# Mutating a nanobody against the putative glyoxalase superfamily protein PhnB

The target, bacterial PhnB: MTRTVFALARYEDPAKAIEFLAAAFGFTAHEVSKDDSGAVVHAELLVGDDMIMIGKGQPGGPGIYVAVDDPDAHHDHAKAAGATITMELVDQSYGSREYGCADIEGNTWFFGTYRP

The starting nanobody, numbered sequentially along its chain: QVQLQESGGGLVQPGGSLRLSCAASGSTVSGNSVGWYRQAPGKQREPVAISLSDGFTGYAEPVKGRFTISRDNAQNKVYLQMNSLKPEDTAVYYCWLFDVRTLRSSWGQGTQVTVSS

A model of the two together, with the target as the first chain:
Amino acid sequence: MTRTVFALARYEDPAKAIEFLAAAFGFTAHEVSKDDSGAVVHAELLVGDDMIMIGKGQPGGPGIYVAVDDPDAHHDHAKAAGATITMELVDQSYGSREYGCADIEGNTWFFGTYRP
Amino acid sequence: QVQLQESGGGLVQPGGSLRLSCAASGSTVSGNSVGWYRQAPGKQREPVAISLSDGFTGYAEPVKGRFTISRDNAQNKVYLQMNSLKPEDTAVYYCWLFDVRTLRSSWGQGTQVTVSS
């Protein structure tokens, strides 16, 4: 299946964000592009069989939802790595157990069992 | 190539202690992020203790106050001191290093810890 839509998360410090996302969410860098000063300006992170894009810029875009098999364990992992829980673990009426959090630059993430 | 080699696992009684060691090569412990993760049978790998490059240190709630992550930059090693061990700590423990220059994670092969009476 060919993907057409890719989430883009922006960070003032993409390198530091990638470190956090690896520690908290288990994302792994696939591609990293740097400018002449060595600053990261673009990256592609693997999320399971999917991918998200990282750009340099002001954080605060739309929240990103990621389907996970065990949101309770994921919640505890993210919290241990410094994520701020913004929506406590809850069973949603549409059949998803999920939580929400903010990363180190305030970008919003949701992790849940629902797969559209 | 970054390589991580864990040691120090084994069988221990509840209430006992173990010290895990992770020897790194191909990258440095100093200046990078390091951590310990564990995986029990039938469960996902989960973080236990994380020490980020900026000095942030975090512990999973079940191990707070019992486990301590530390570094030996001169020997290029990471340690996990595990005290007051419980049967639910039984797992394979993995060393993790994130190289801040390459932005790549590396994992060790794991060392088994078994807490049984």

All structures and binding outcomes here are computed predictions, with no experiment behind them.

## Trial 1: G to V at position 58

Under this mutation, predicted binding is worse than for the starting design, which remains the incumbent, or best design so far. In the binder's CDR2, G58 grazes target A80, whereas valine packs against target A80 and A81. Binder L52 gains contact with target E19, but binder F56 leaves target A81 and G82, a loss that may outweigh the gains.

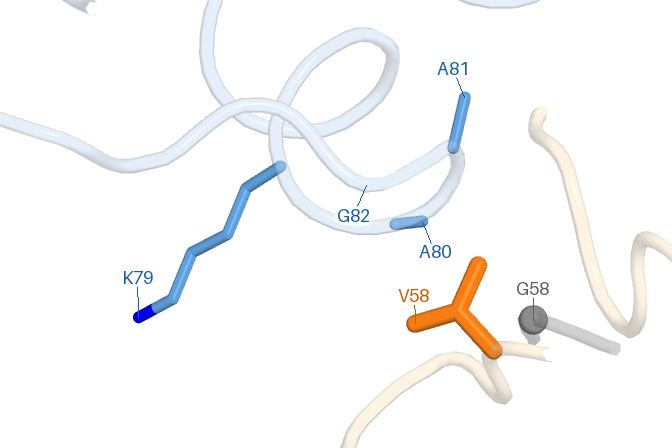
G to V at position 58 beside target K79, A80, A81 and G82, with the old residue gray, the new orange and the target blue. The close-ups each come from a single predicted structure, whose polar contacts are dashed; the text goes by what most predictions agree on, which may be fewer bonds.

## Trial 2: L to Y at position 52, G to V at position 58, S to A at position 105

Together, these mutations strengthen the predicted interaction, and all three enter the incumbent. Binder L52 only skims the target, while tyrosine packs against the helical target residues E19, F20 and A23 and hydrogen bonds to the backbone of target A81. Binder V58 again takes over from F56 at target A81, and position 105 loses a faint contact with target A22. Tyrosine is the likeliest contributor, though it is not tested alone here.

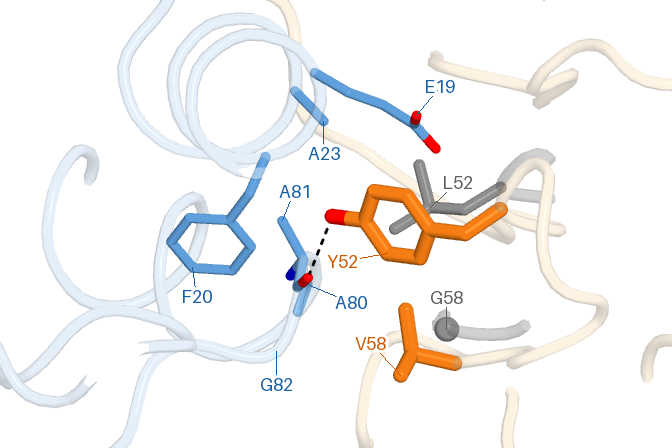
L to Y at position 52 and G to V at position 58, with target E19, F20, A23 and A81.

## Trial 3: R to K at position 104

For this variant, predicted affinity stays about level, and the incumbent is kept. In CDR3, R104 only brushes target A29 and lysine finds no lasting contact, so little appears to be at stake.

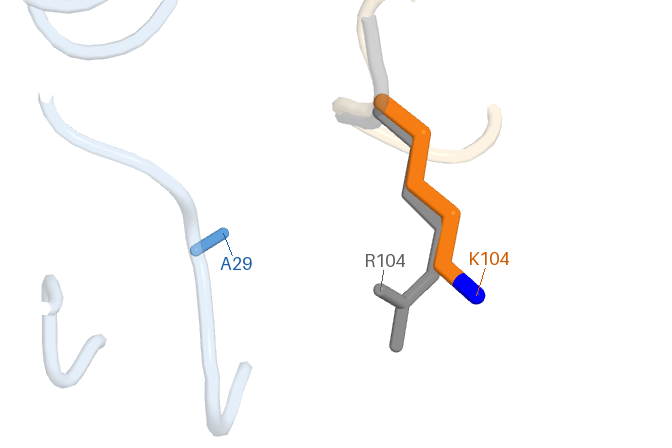
R to K at position 104, with target A29.

## Trial 4: F to R at position 98

Note that this mutation greatly weakens predicted affinity. In CDR3, F98 lies against I18, E19 and A22 of a target helix, but with arginine the binder cannot be reliably placed. A flexible, charged side chain is probably a poor substitute for a ring on this largely nonpolar patch.

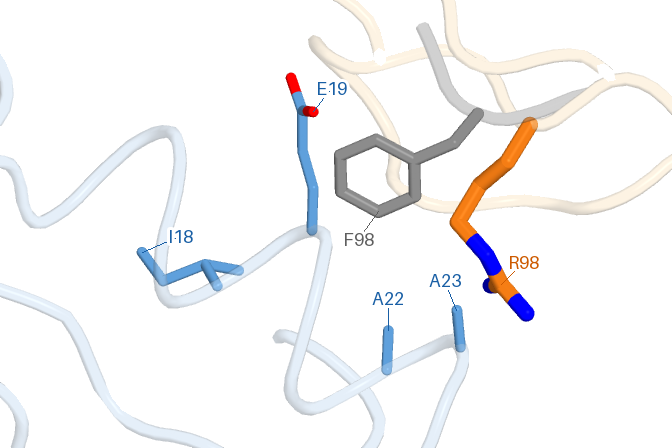
F to R at position 98, with target I18, E19, A22 and A23.

## Trial 5: I to T at position 50

Compared with the incumbent, this variant is predicted to bind far worse. Binder I50 packs against target A81, a contact that threonine fails to hold. The smaller, more polar side chain presumably leaves the alanine's methyl group poorly covered.

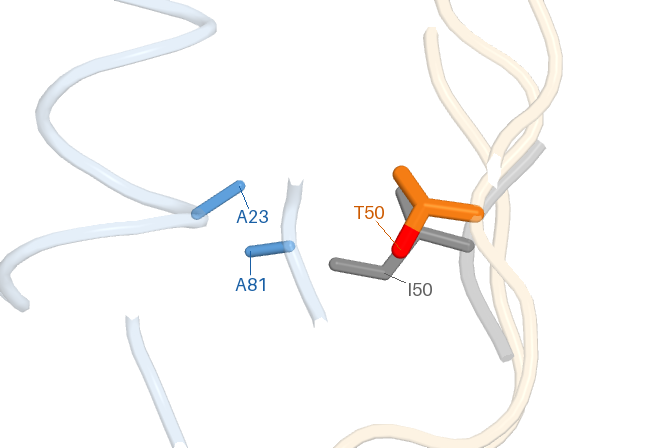
I to T at position 50, with target A23 and A81.

## Trial 6: S to A at position 33

With this CDR1 mutation, modelled binding is better, and A33 joins the incumbent. Serine hydrogen bonds to target E19, while alanine simply packs against it. A hydrogen bond must repay the cost of stripping water from its partners, and this one may not, particularly as binder S53 already bonds to the same glutamate.

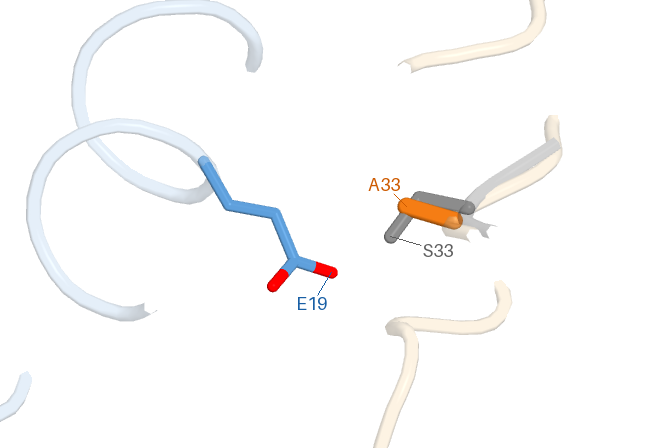
S to A at position 33, with target E19.

## Trial 7: Y to M at position 59, F to T at position 98

The thing to know about this pair is that it greatly weakens the predicted interaction. Methionine loses a marginal contact with target A80, and threonine reduces the ring's broad packing to a light touch on target A22. The binder shifts, forming some new contacts but losing hydrogen bonds to target A23 and K34. Loss of the ring is the more plausible cause.

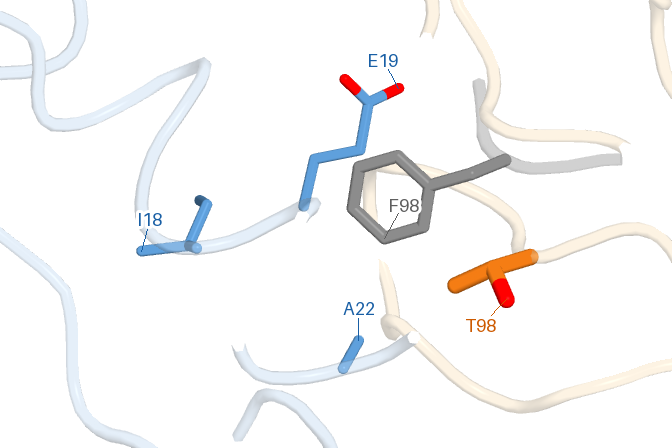
F to T at position 98, with target I18, E19 and A22.

## Trial 8: F to V at position 56, T to I at position 57

For this variant, predicted affinity rises, and both mutations are carried forward. Neither CDR2 position holds a steady target contact before or after. Elsewhere, binder R104 gains a hydrogen bond to the backbone of target A29, but the contacts do not explain how the mutations help.

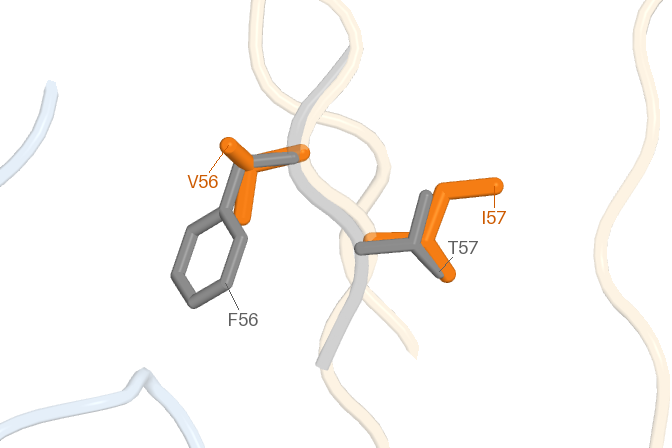
F to V at position 56 and T to I at position 57, with no target residue near enough to draw.

## Trial 9: A to K at position 33

This mutation sharply weakens predicted affinity. Binder A33 rests against target E19, and the lysine variant has no dependable binding pose. Although lysine could in principle pair with glutamate, there is probably too little room for it here.

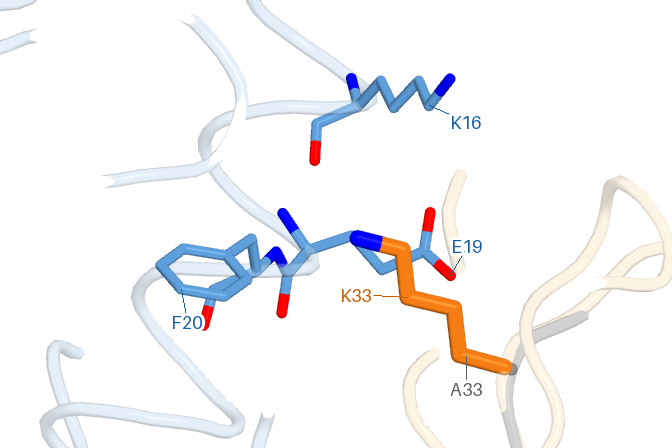
A to K at position 33, laid onto the incumbent's pose, with target K16, E19 and F20.

## Trial 10: A to K at position 33, W to M at position 96, V to K at position 100

Against the incumbent, the computed result is far worse. Beforehand, binder A33 packs against target E19, binder W96 covers target A23, and binder V100 grazes target E19. Afterward, no convincing pose emerges. K33 has this effect alone, so the other two mutations cannot be judged.

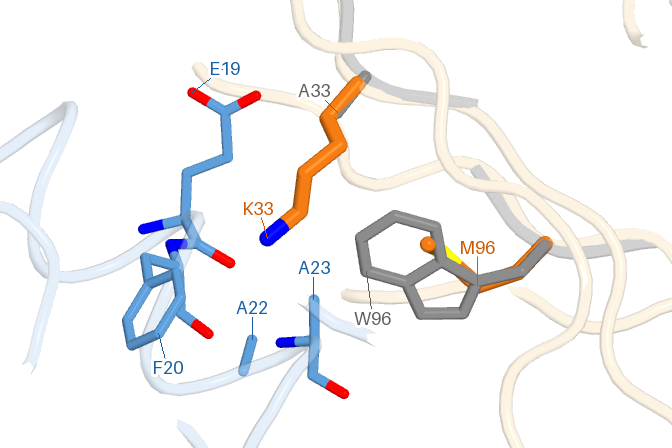
A to K at position 33 and W to M at position 96, laid onto the incumbent's pose, with target E19, F20, A22 and A23.

## Trial 11: L to I at position 103

Under this mutation, predicted binding is essentially unaffected, and the incumbent keeps leucine. Both isomers pack against target A15, I18 and V32. Isoleucine also reaches target V40, and binder W96 picks up target A22, without evident benefit. The patch seems to accept either hydrophobic shape.

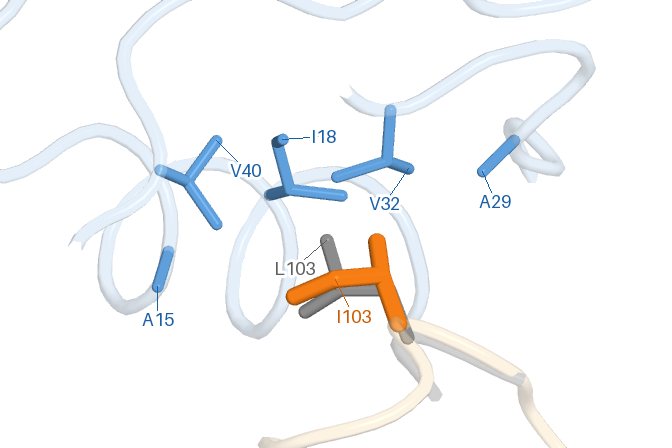
L to I at position 103, with target A15, I18, V32 and V40.

## Trial 12: I to L at position 50, Y to F at position 52, R to G at position 101

This combination weakens the modelled interaction. Leucine still meets target A81, and glycine keeps the hydrogen bond to target K34, which is made through the binder's backbone. Phenylalanine retains the ring's packing but cannot bond to the backbone of target A81. That loss may be responsible, and new framework contacts with target H77 and A81 do not rescue the variant.

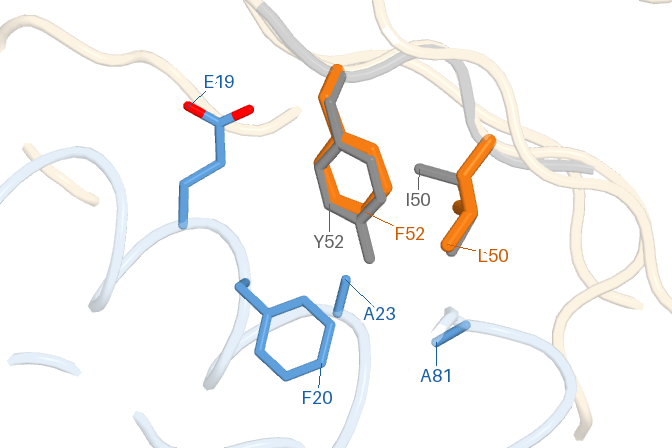
Y to F at position 52 and I to L at position 50, with target E19, F20, A23 and A81.

## Trial 13: Y to W at position 52

For this variant, expected affinity falls steeply. Tryptophan still packs against target E19, F20 and A23, and binder Y37 gains contact with target H77, but the hydrogen bond to target A81 disappears. The bulkier ring may also fit awkwardly between the target helices.

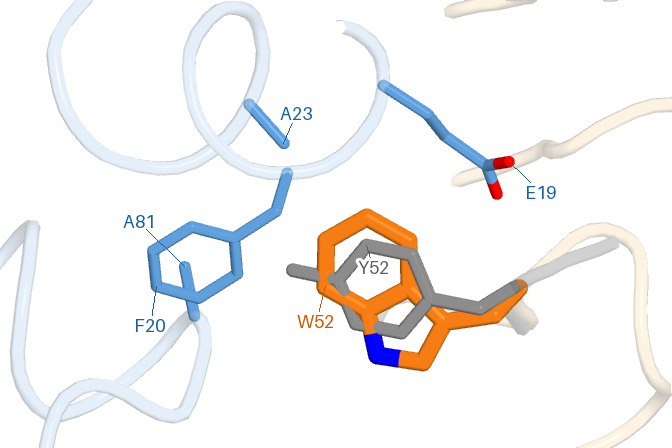
Y to W at position 52, with target E19, F20, A23 and A81.

## Trial 14: Y to P at position 59, R to Y at position 101, L to S at position 103

Note that these mutations weaken predicted affinity. Position 59 still grazes target A80, and the backbone at position 101 still bonds to target K34. Serine, however, gives up leucine's packing against target A15, I18 and V32 for glancing contacts. Uncovering that nonpolar patch is the likeliest cost, though the other mutations may contribute.

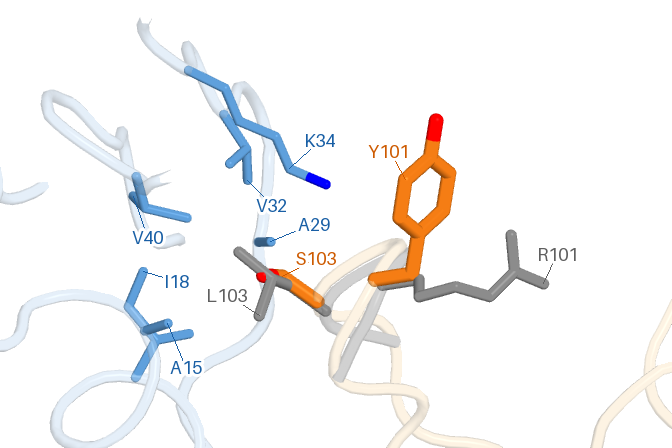
L to S at position 103 and R to Y at position 101, with target A15, I18, V32 and K34.

## Trial 15: Y to F at position 52

Set beside the incumbent, this variant is predicted to bind worse. Only a hydroxyl is removed: packing against target E19, F20 and A23 persists, while the bond to the backbone of target A81 is lost. This suggests that the bond itself matters, and that tryptophan's larger penalty involves shape as well.

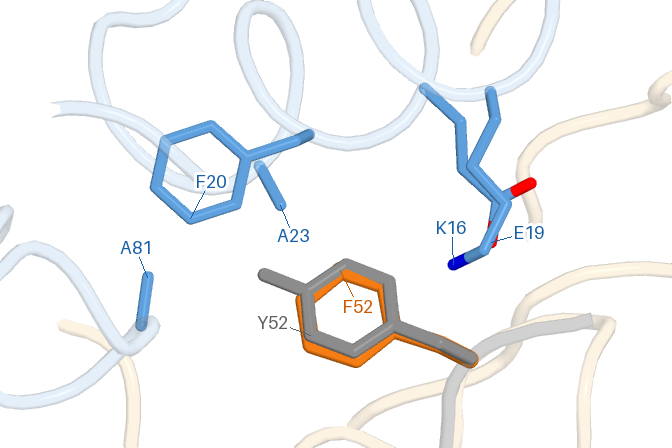
Y to F at position 52, with target E19, F20, A23 and A81.

## Trial 16: W to Q at position 96, F to M at position 98

Under these mutations, predicted binding is far worse. Glutamine loses tryptophan's contact with target A23, and methionine keeps target E19 and A22 but misses target I18. Binder A33, Y37 and L103 also lose contacts, suggesting that one or both rings support the surrounding interface.

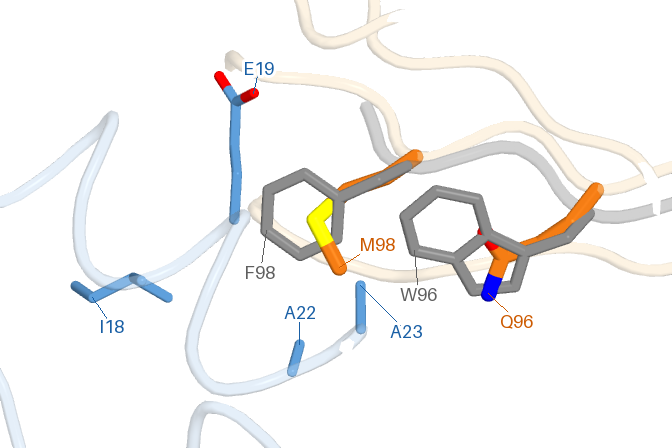
F to M at position 98 and W to Q at position 96, with target I18, E19, A22 and A23.

## Trial 17: Y to F at position 52, F to Y at position 98

The effect of this pair is to weaken the predicted interaction. Binder F52 again lacks the bond to target A81. Binder Y98 loses target I18, and binder L103 leaves target A15 and I18. The added hydroxyl may disturb this nonpolar cluster, but F52 alone could account for the decline.

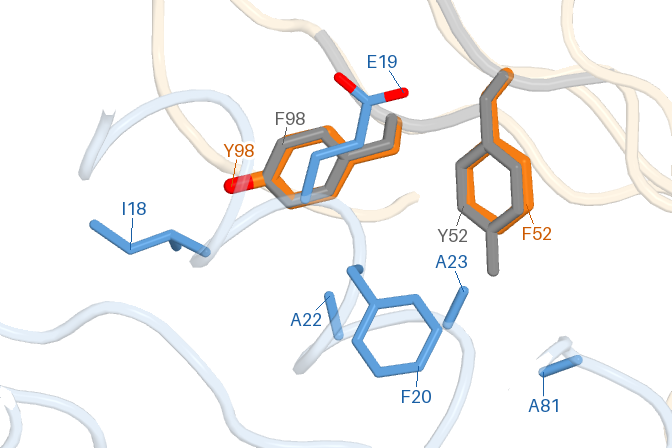
Y to F at position 52 and F to Y at position 98, with target I18, E19, A22 and A81.

## Trial 18: S to E at position 53, F to K at position 98

For this variant, computed affinity falls sharply, and no reliable pose is found. Binder S53 hydrogen bonds to target E19 through both backbone and side chain, so glutamate would probably be repelled there. Lysine also puts a charge where the ring covers target I18, E19 and A22. Either change could be responsible.

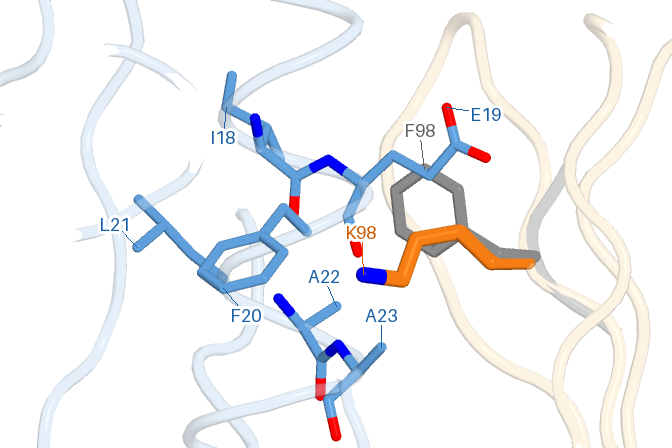
F to K at position 98, laid onto the incumbent's pose, with target I18, E19, A22 and A23.

## Trial 19: V to P at position 58, Y to F at position 59, F to V at position 98

These mutations greatly weaken predicted affinity. Proline keeps the contact with target A81 and binder F59 stays peripheral, but valine loses target I18 and only skims target E19 and A22. Binder P47, I50 and R104 also lose contacts, while E46 and W96 gain them. The missing ring at position 98 is again the main suspect, though its effect is not isolated.

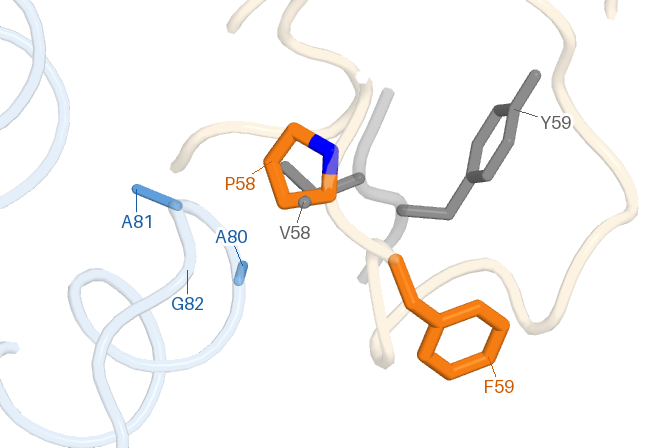
V to P at position 58 and Y to F at position 59, with target A80, A81 and G82.

## The resulting design

The best design is the incumbent from trial 8: QVQLQESGGGLVQPGGSLRLSCAASGSTVSGNAVGWYRQAPGKQREPVAISYSDGVIVYAEPVKGRFTISRDNAQNKVYLQMNSLKPEDTAVYYCWLFDVRTLRASWGQGTQVTVSS

It carries the new residues A33, Y52, V56, I57, V58 and A105, and is predicted to bind far better than the starting nanobody, with a confidently modelled interface.

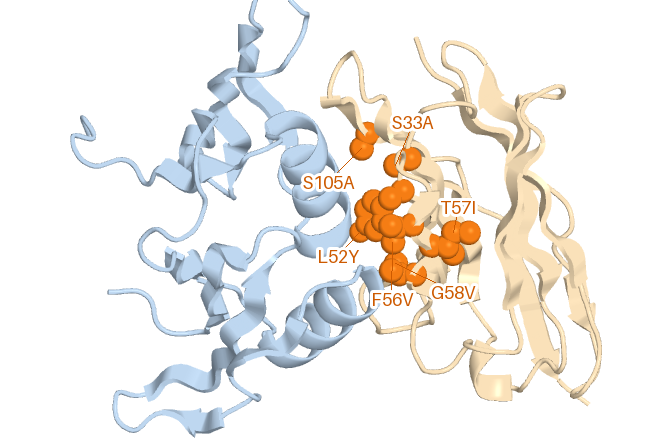
The whole complex, with the target pale blue, the binder pale orange and side chains that differ from the start as orange spheres.

## What PhnB wants from a binder

The predictions favor aromatic cover over the target helix that carries I18 through A23, supplied by binder Y52, W96 and F98. Tyrosine suits position 52 best among the residues tried, apparently because it also bonds to the backbone of target A81. Every variant lacking F98 fares worse, although only arginine is tested alone.

Around this core, the models favor aliphatic side chains: isoleucine at position 50 against target A81, and leucine or isoleucine at position 103 against target A15, I18 and V32. Beside target E19, they prefer a small alanine at position 33. The best design also retains hydrogen bonds from binder Y37 and S53 and a salt bridge from binder D54 to target K16, none tested separately.

The predictions argue against long, charged side chains at positions 33 and 98, small polar ones at position 50 and probably 103, and rings at position 52 that lack tyrosine's hydroxyl.